# Editing a nanobody against a Verrucomicrobiota carrier domain

Our target was a carrier domain-containing protein from Verrucomicrobiota.

Target sequence: MTTPTKGKTETVRRLILATLPEATGDNPPIFGAGAPLDSLGLVNFLADLEYRLTEELGREIVLASDRAMSQGRSPFRDVASLTDYIVELLAE

Starting nanobody, numbered sequentially along the chain: EVQLVESGGGLVQAGGSLRLFCAASGFTGDPSLNAWLRQAPGKRREWVALILRNGRPLYADSVKDRFTISRDNAKNTVSLQMNSLKPEDTAIYFCARQLSPFRRLWGQGTQVTVSS

The predicted pose of the binder on its target:
Amino acid sequence: MTTPTKGKTETVRRLILATLPEATGDNPPIFGAGAPLDSLGLVNFLADLEYRLTEELGREIVLASDRAMSQGRSPFRDVASLTDYIVELLAE
Amino acid sequence: EVQLVESGGGLVQAGGSLRLFCAASGFTGDPSLNAWLRQAPGKRREWVALILRNGRPLYADSVKDRFTISRDNAKNTVSLQMNSLKPEDTAIYFCARQLSPFRRLWGQGTQVTVSS
Repeated sequence: MTTPTKGKTETVRRLILATLPEATGDNPPIFGAGAPLDSLGLVNFLADLEYRLTEELGREIVLASDRAMSQGRSPFRDVASLTDYIVELLAE
Repeated sequence: EVQLVESGGGLVQAGGSLRLFCAASGFTGDPSLNAWLRQAPGKRREWVALILRNGRPLYADSVKDRFTISRDNAKNTVSLQMNSLKPEDTAIYFCARQLSPFRRLWGQGTQVTVSS
């Protein structure tokens, strides 16, 4: 099942925020300098988020993987970066 | 208070194998992941292997293909099979259970020493 890009972006952002309920502001930080999660916390968050994405969108997406963690640009810095990354994954 | 207890550490020659075990002293809940980390002398603690609730494992590059993490839900234990050990694997090994993004239980650690 395919969702239009605008609908996917808003859905993905909502699921990220639901998985990080104490986040505040327009673009909450997730991982990195000044951000709330360390490496194990990040992996836990990503695993919870994978479950929510599968449940809501019917798509199995792998976020907690060696490949995602090793790319030059870090998509896990903040909510906006992670949203964009996931939307790109959903487009395959 | 529930504690995690590591066992199976010790002294082994390079090229040898060890199997570490991590057990909880009581009920910890259903963690999102179980992990092994290690801290070598003078170094920061680093993650080594983890296994997600769905059984998917992840490994640090330095141990990939040599270490295997396994979980036994019936015994509520997690193990780390360490093969082809090298002197640089010498460290205190800790198990951890991540219950939420901000809540983690730690073991006390078990020493692994690999002699050349």

Every structure and binding effect here is a computed estimate that only experiments could confirm.

## 1. P101D

Let's begin in the binder's CDR3, where P101 rested against target N44 and F45. With P101D, predicted binding appeared diminished. The aspartate found no steady partner, and nearby binder residues lost hold of target L40 and P36. A charge probably suited this partly hydrophobic spot less well than proline's ring.

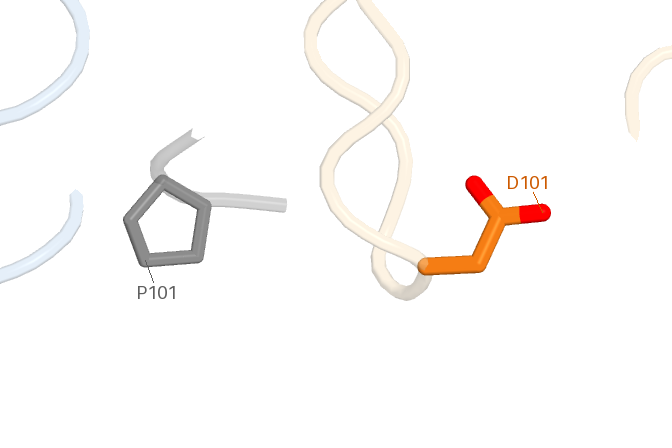
P101D, with the old binder laid onto the new pose, the old side chain gray and the new one orange; target residues, blue elsewhere, are too distant to be drawn. Each close-up shows one of several predicted models, with close polar atoms joined by dashes; the text goes by what most predictions agree on, which may be fewer bonds.

## 2. L33A

In CDR1, binder L33 lay against target V43 and N44. The binder with L33A was a weaker predicted hit than the current lead, still our starting design. Alanine kept neither contact, presumably because a methyl group could not reach that far.

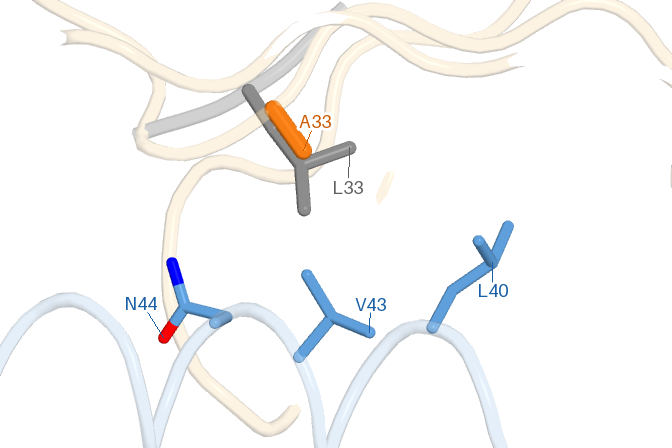
L33A beside target L40, V43 and N44.

## 3. L33Q + R56N + L99S

This variant changed binder L33 again, along with L99, which grazed target N44, and CDR2's R56, which formed a salt bridge with target E50 and a hydrogen bond to the A64 backbone. The combination was predicted to be a far poorer binder. No reliable pose emerged. Losing both a hydrophobic contact and a charge pair could explain that, though we could not divide the blame.

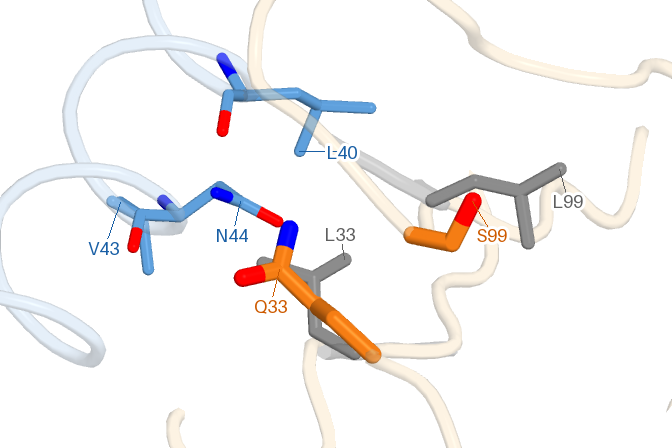
L33Q and L99S, laid onto the earlier design's pose, near target L40, V43 and N44.

## 4. F102L

Back in CDR3, binder F102 leaned on target P36 and L37. Taken alone, F102L was predicted to bind more tightly, and it became the current lead. Leucine kept target L37 and traded P36 for P21, which binder P101 now reached too. The smaller, still hydrophobic side chain may have let the loop settle closer.

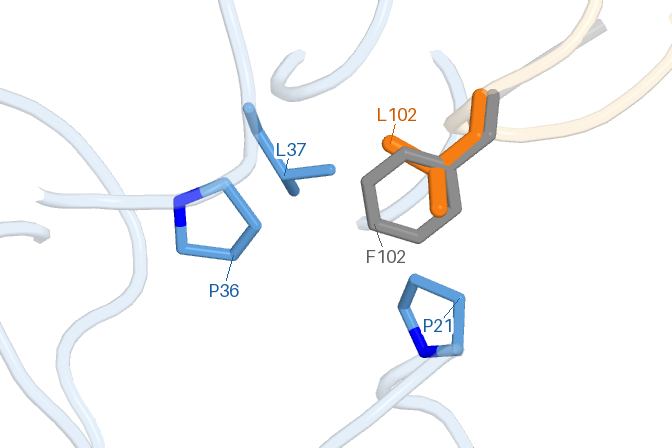
F102L among target P21, P36 and L37.

## 5. P101I

Binder P101 now touched target P21, N44 and F45. In the presence of P101I, modelled binding appeared reduced. Isoleucine retained only F45. Binder L33 picked up target L40, but binder Q98 lost it, and binder L102 left target L37. So hydrophobicity was apparently not enough, and proline's constraint on the backbone may have mattered.

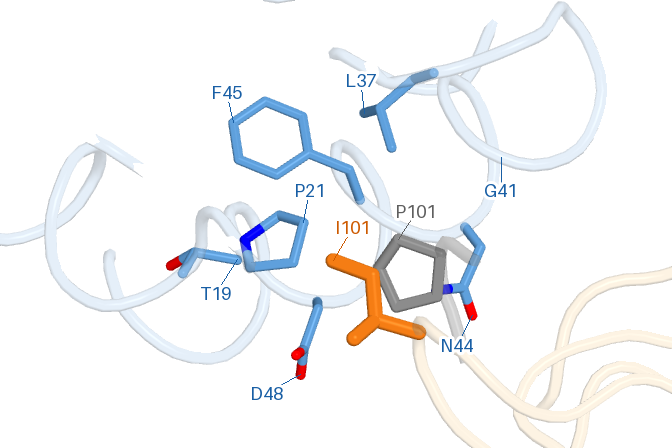
P101I with nearby target residues, including P21, N44 and F45.

## 6. L33R + R56I + L99Q

Here binder L33 was touching target V43, R56 held E50 and A64, and L99 brushed N44. The binder with these three edits was a much weaker predicted hit, with no dependable pose. Putting a charge beside the target's valine while removing one beside its glutamate plausibly mismatched both sites.

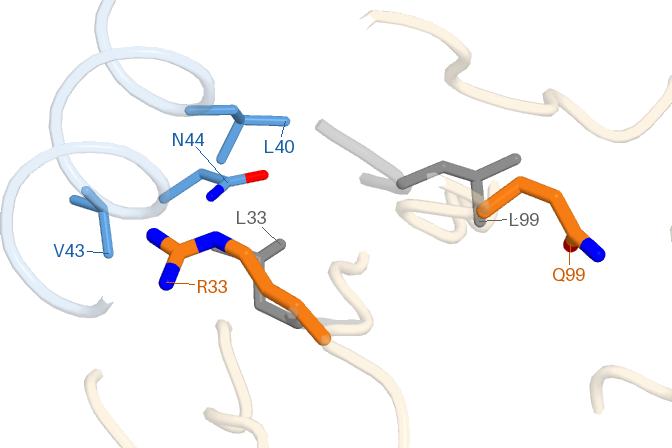
L33R and L99Q, laid onto the earlier design's pose, near target L40, V43 and N44.

## 7. Y59G + L102F + R104S

Binder Y59 skimmed target D66, L102 sat against P21 and L37, and R104 paired with D38 while lying on L40. Editing all three gave a far poorer predicted binder. G59 remained peripheral, F102 returned to target P36 and L37, and S104 held nothing. Binder D61 also approached the like-charged target D66. Undoing the leucine gain and breaking a salt bridge probably both contributed.

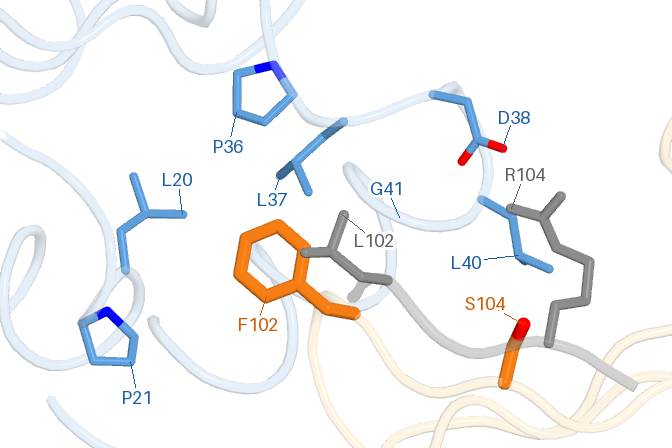
L102F and R104S near target P21, P36, L37, D38 and L40.

## 8. L50Y + R56I + Y59L

Now consider CDR2, where binder L50 contacted target V43 and M69, R56 held E50 and A64, and Y59 lay at the edge of D66. This variant was expected to bind much less tightly than the current lead. It had no trustworthy pose, so crowding by tyrosine and the missing salt bridge remained only candidate explanations.

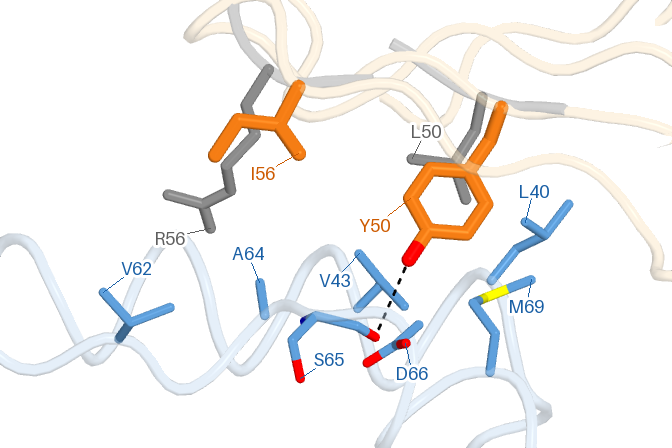
L50Y and R56I near target V43, A64, S65 and M69.

## 9. R56L + Y59K + P101H

These edits replaced binder R56, the partner of target E50, the peripheral Y59, and P101 on target P21, N44 and F45. In their presence, predicted binding appeared diminished. Histidine did plenty, hydrogen bonding to target N44 and the T19 backbone and touching P21, F45 and D48. But L56 only grazed target A64, and K59 had no steady partner. The new contacts may not have repaid the loss of the salt bridge and proline.

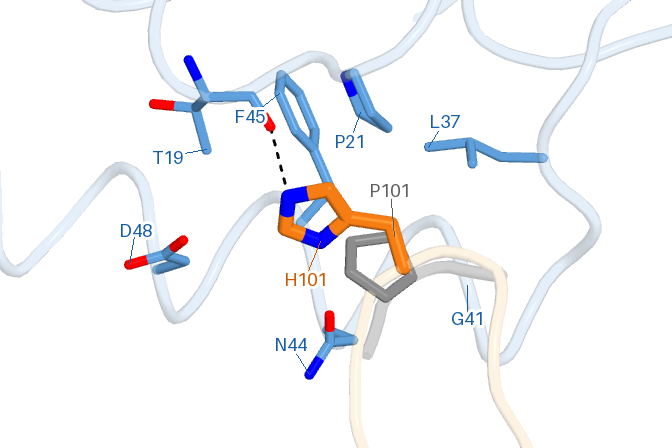
P101H among target T19, P21, N44, F45 and D48.

## 10. L33I + S100G + R103D

Binder L33 touched target V43, the S100 backbone hydrogen bonded to N44, and R103 had no regular contact. The binder with these edits was a weaker predicted hit. I33 reached both V43 and N44, and D103 stayed unengaged. Target N44, however, lost its hydrogen bonds to binder positions 32 and 100 and its contact with P101. That loosening, or the added negative charge near an acidic target, may have been the cost.

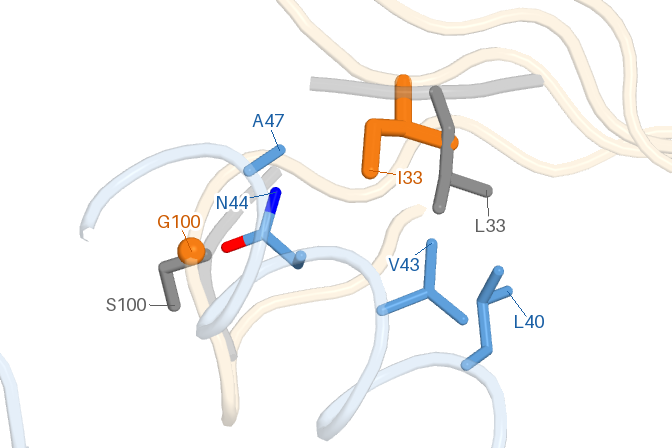
L33I and S100G near target V43, N44 and A47.

## 11. L50M + L99V + L102V

Three binder leucines changed: L50 on target V43 and M69, L99 just touching N44, and L102 on P21 and L37. The result was predicted to be a poorer binder. M50 exchanged target M69 for L40, V99 lost touch, and V102 only skimmed its patch. Valine may have been too short there, though this variant did not isolate it.

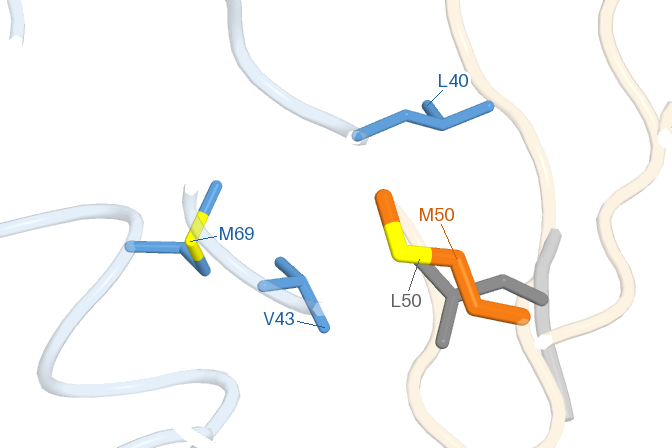
L50M beside target L40, V43 and M69.

## 12. L99S

What about binder L99 by itself, with its glancing contact to target N44? Taken alone, L99S was predicted to bind about as tightly as the current lead, which we kept. Serine also just grazed N44, while neighboring contacts shifted both ways. This side chain seemed to matter little, pointing to the other two edits as the trouble in variant 3.

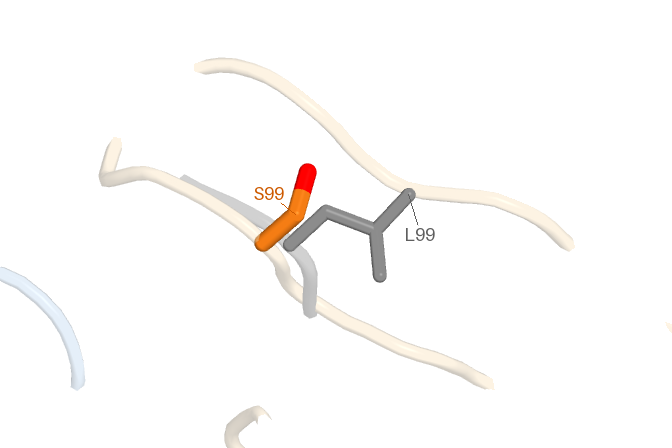
L99S, with no target residue close enough to be drawn.

## 13. R104W

Binder R104 made a salt bridge to target D38 and lay against L40. With R104W, modelled binding appeared sharply diminished, and no convincing pose was found. Arginine offers both a charged tip and a greasy stem. Tryptophan could not supply the charge, and its bulk may have fitted badly.

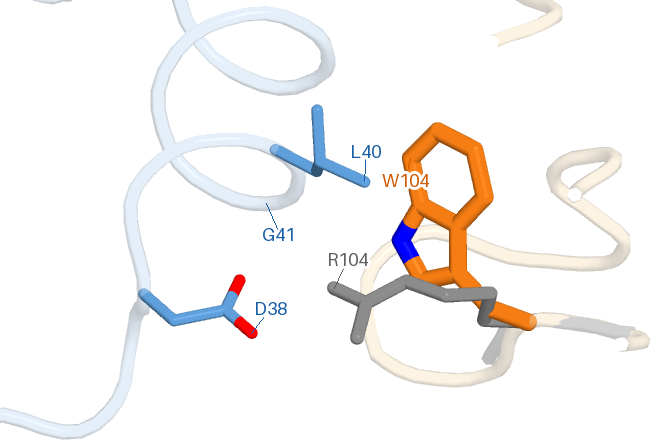
R104W, laid onto the earlier design's pose, near target D38, L40 and G41.

## 14. S32A + L33I + S100G

Binder S32 and the S100 backbone both hydrogen bonded to target N44, while L33 touched V43. The binder with these edits was a comparable predicted hit, and the lead stayed. A32 disengaged and G100 barely reached N44, but I33 touched it and binder R53 supplied a new hydrogen bond, perhaps compensating. Compared with variant 10, either sparing R103 or adding S32A apparently helped.

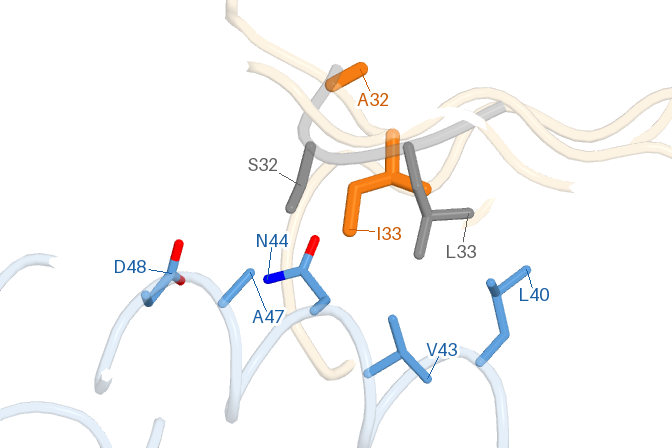
L33I and S32A near target V43, N44 and D48.

## 15. A35W

Binder A35, in CDR1, sat against target L40. A35W gave a far poorer predicted binder. Notice that tryptophan touched more, reaching target L40, V43 and M69, and binder R53 gained a salt bridge to target D48. Yet binder S32 and P101 lost target N44, and Q98 lost L40. The large ring probably wedged the central contacts apart.

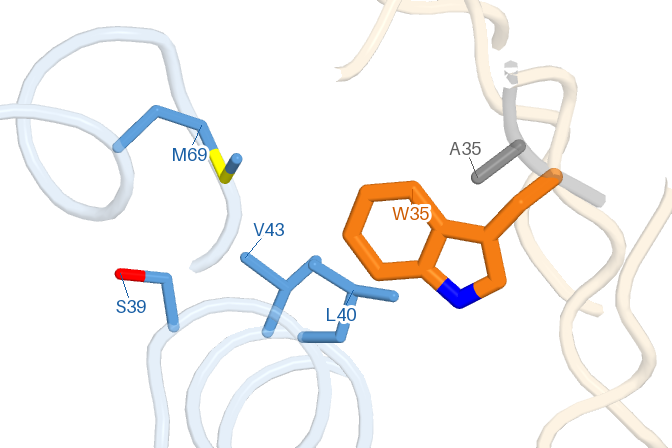
A35W beside target L40, V43 and M69.

## 16. L102G

We return to binder L102, resting on target P21 and L37. On its own, L102G was expected to bind far less tightly. Glycine made no steady contact, and binder P101 and Q98 also lost contacts. The leucine seemed to help anchor the whole loop, which glycine may also have made floppier.

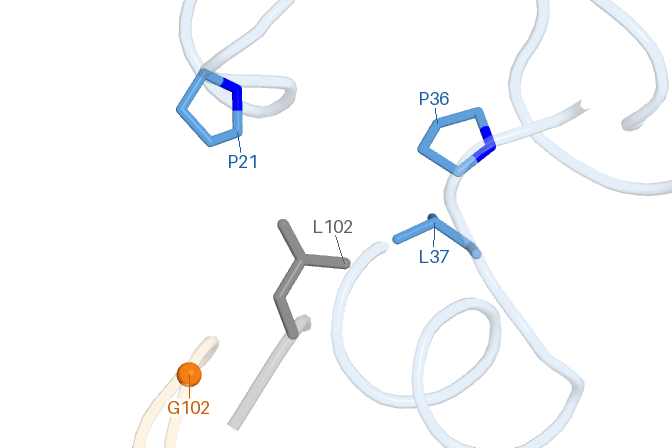
L102G near target P21, P36 and L37.

## 17. S100T + P101R + R104M

In the binder's CDR3, the S100 backbone bonded to target N44, P101 touched P21, N44 and F45, and R104 engaged D38 and L40. With all three replaced, predicted binding appeared greatly reduced, and no reliable pose remained. Positions 101 and 104 had each resisted single edits, making them the likelier causes.

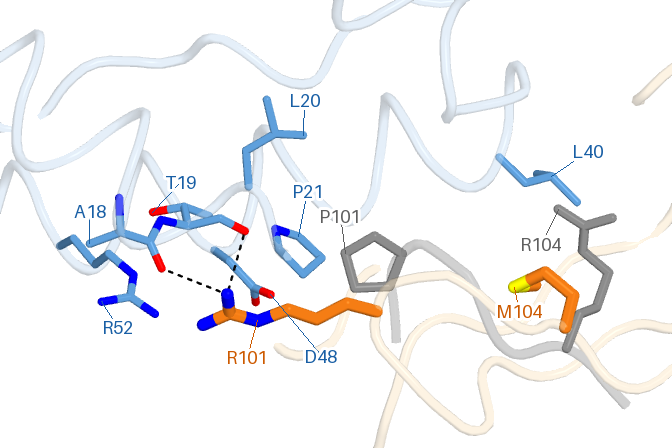
P101R and R104M, laid onto the earlier design's pose, near target P21, L40 and D48.

## 18. L33I + N54D + P57T

Binder L33 touched target V43, while N54 and P57 in CDR2 had no steady partners. The binder with these edits was a stronger predicted hit and became the current lead. I33 contacted target V43 and N44, while D54 and T57 remained unengaged. It is tempting to credit isoleucine, but it had also appeared in weaker and comparable variants. The contacts alone did not explain the gain.

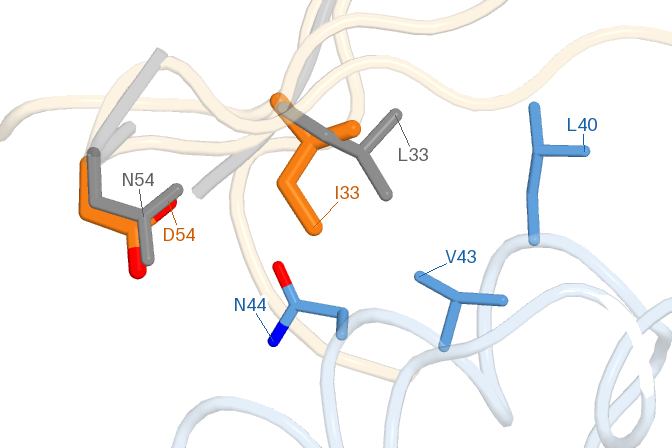
L33I and N54D, with target L40, V43 and N44.

## 19. Q98T

Binder Q98, in CDR3, lay against target L40 and N44. Q98T gave a far poorer predicted binder than the current lead. Threonine kept both contacts and even added a hydrogen bond to N44, so the contacts did not account for the drop. Its branched shape may have strained the loop.

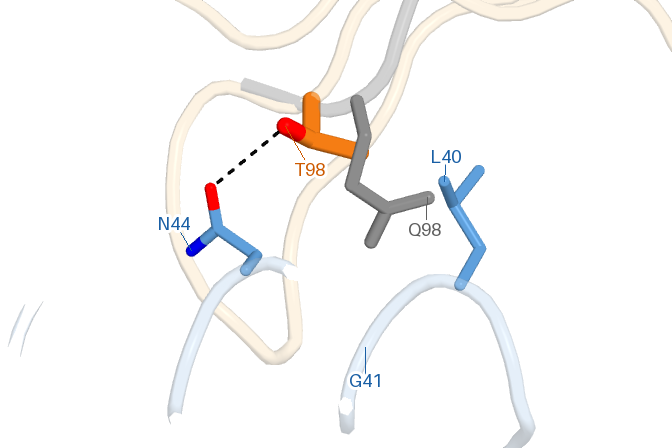
Q98T beside target L40, G41 and N44.

## What this target wants from a binder

The best design was variant 18, carrying L33I + N54D + P57T + F102L. It was predicted to bind far better than the start, with moderate confidence in the modelled interface.

Final sequence: EVQLVESGGGLVQAGGSLRLFCAASGFTGDPSINAWLRQAPGKRREWVALILRDGRTLYADSVKDRFTISRDNAKNTVSLQMNSLKPEDTAIYFCARQLSPLRRLWGQGTQVTVSS

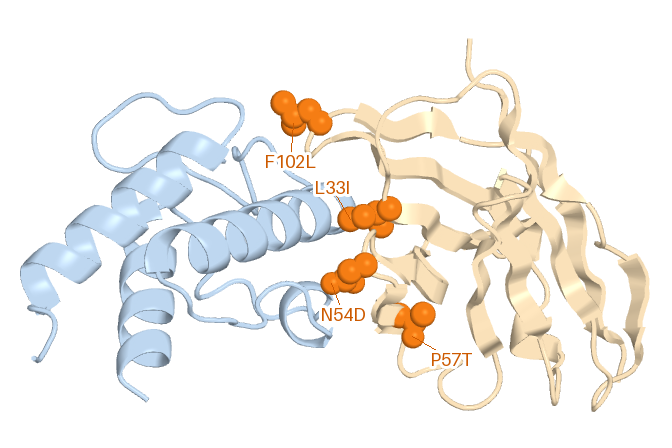
The final complex, with the target pale blue, the binder pale orange and side chains that differ from the start as orange spheres.

The predictions favored medium-sized hydrophobic side chains on the target's greasy patches. That meant binder leucine at 102 against target P21, P36 and L37, isoleucine or leucine at 33 against V43, and leucine retained at 50 against M69. They also favored keeping binder P101 over target N44 and F45, Q98 against L40 and N44, and a small residue at 35.

Around that center, the target's acidic residues were met by positive charges. Binder R104 paired with target D38, R56 with E50, R53 with D48 and K64 with D66. The support was firmest for R104, since R56 was only changed in combinations, and R53 and K64 were never edited.

The predictions argued against stripping the side chain from binder position 33 or 102, adding bulk at 35, replacing P101 or Q98, and giving up either tested arginine salt bridge. Position 99 tolerated serine, but extra contacts elsewhere did not by themselves mean better predicted binding.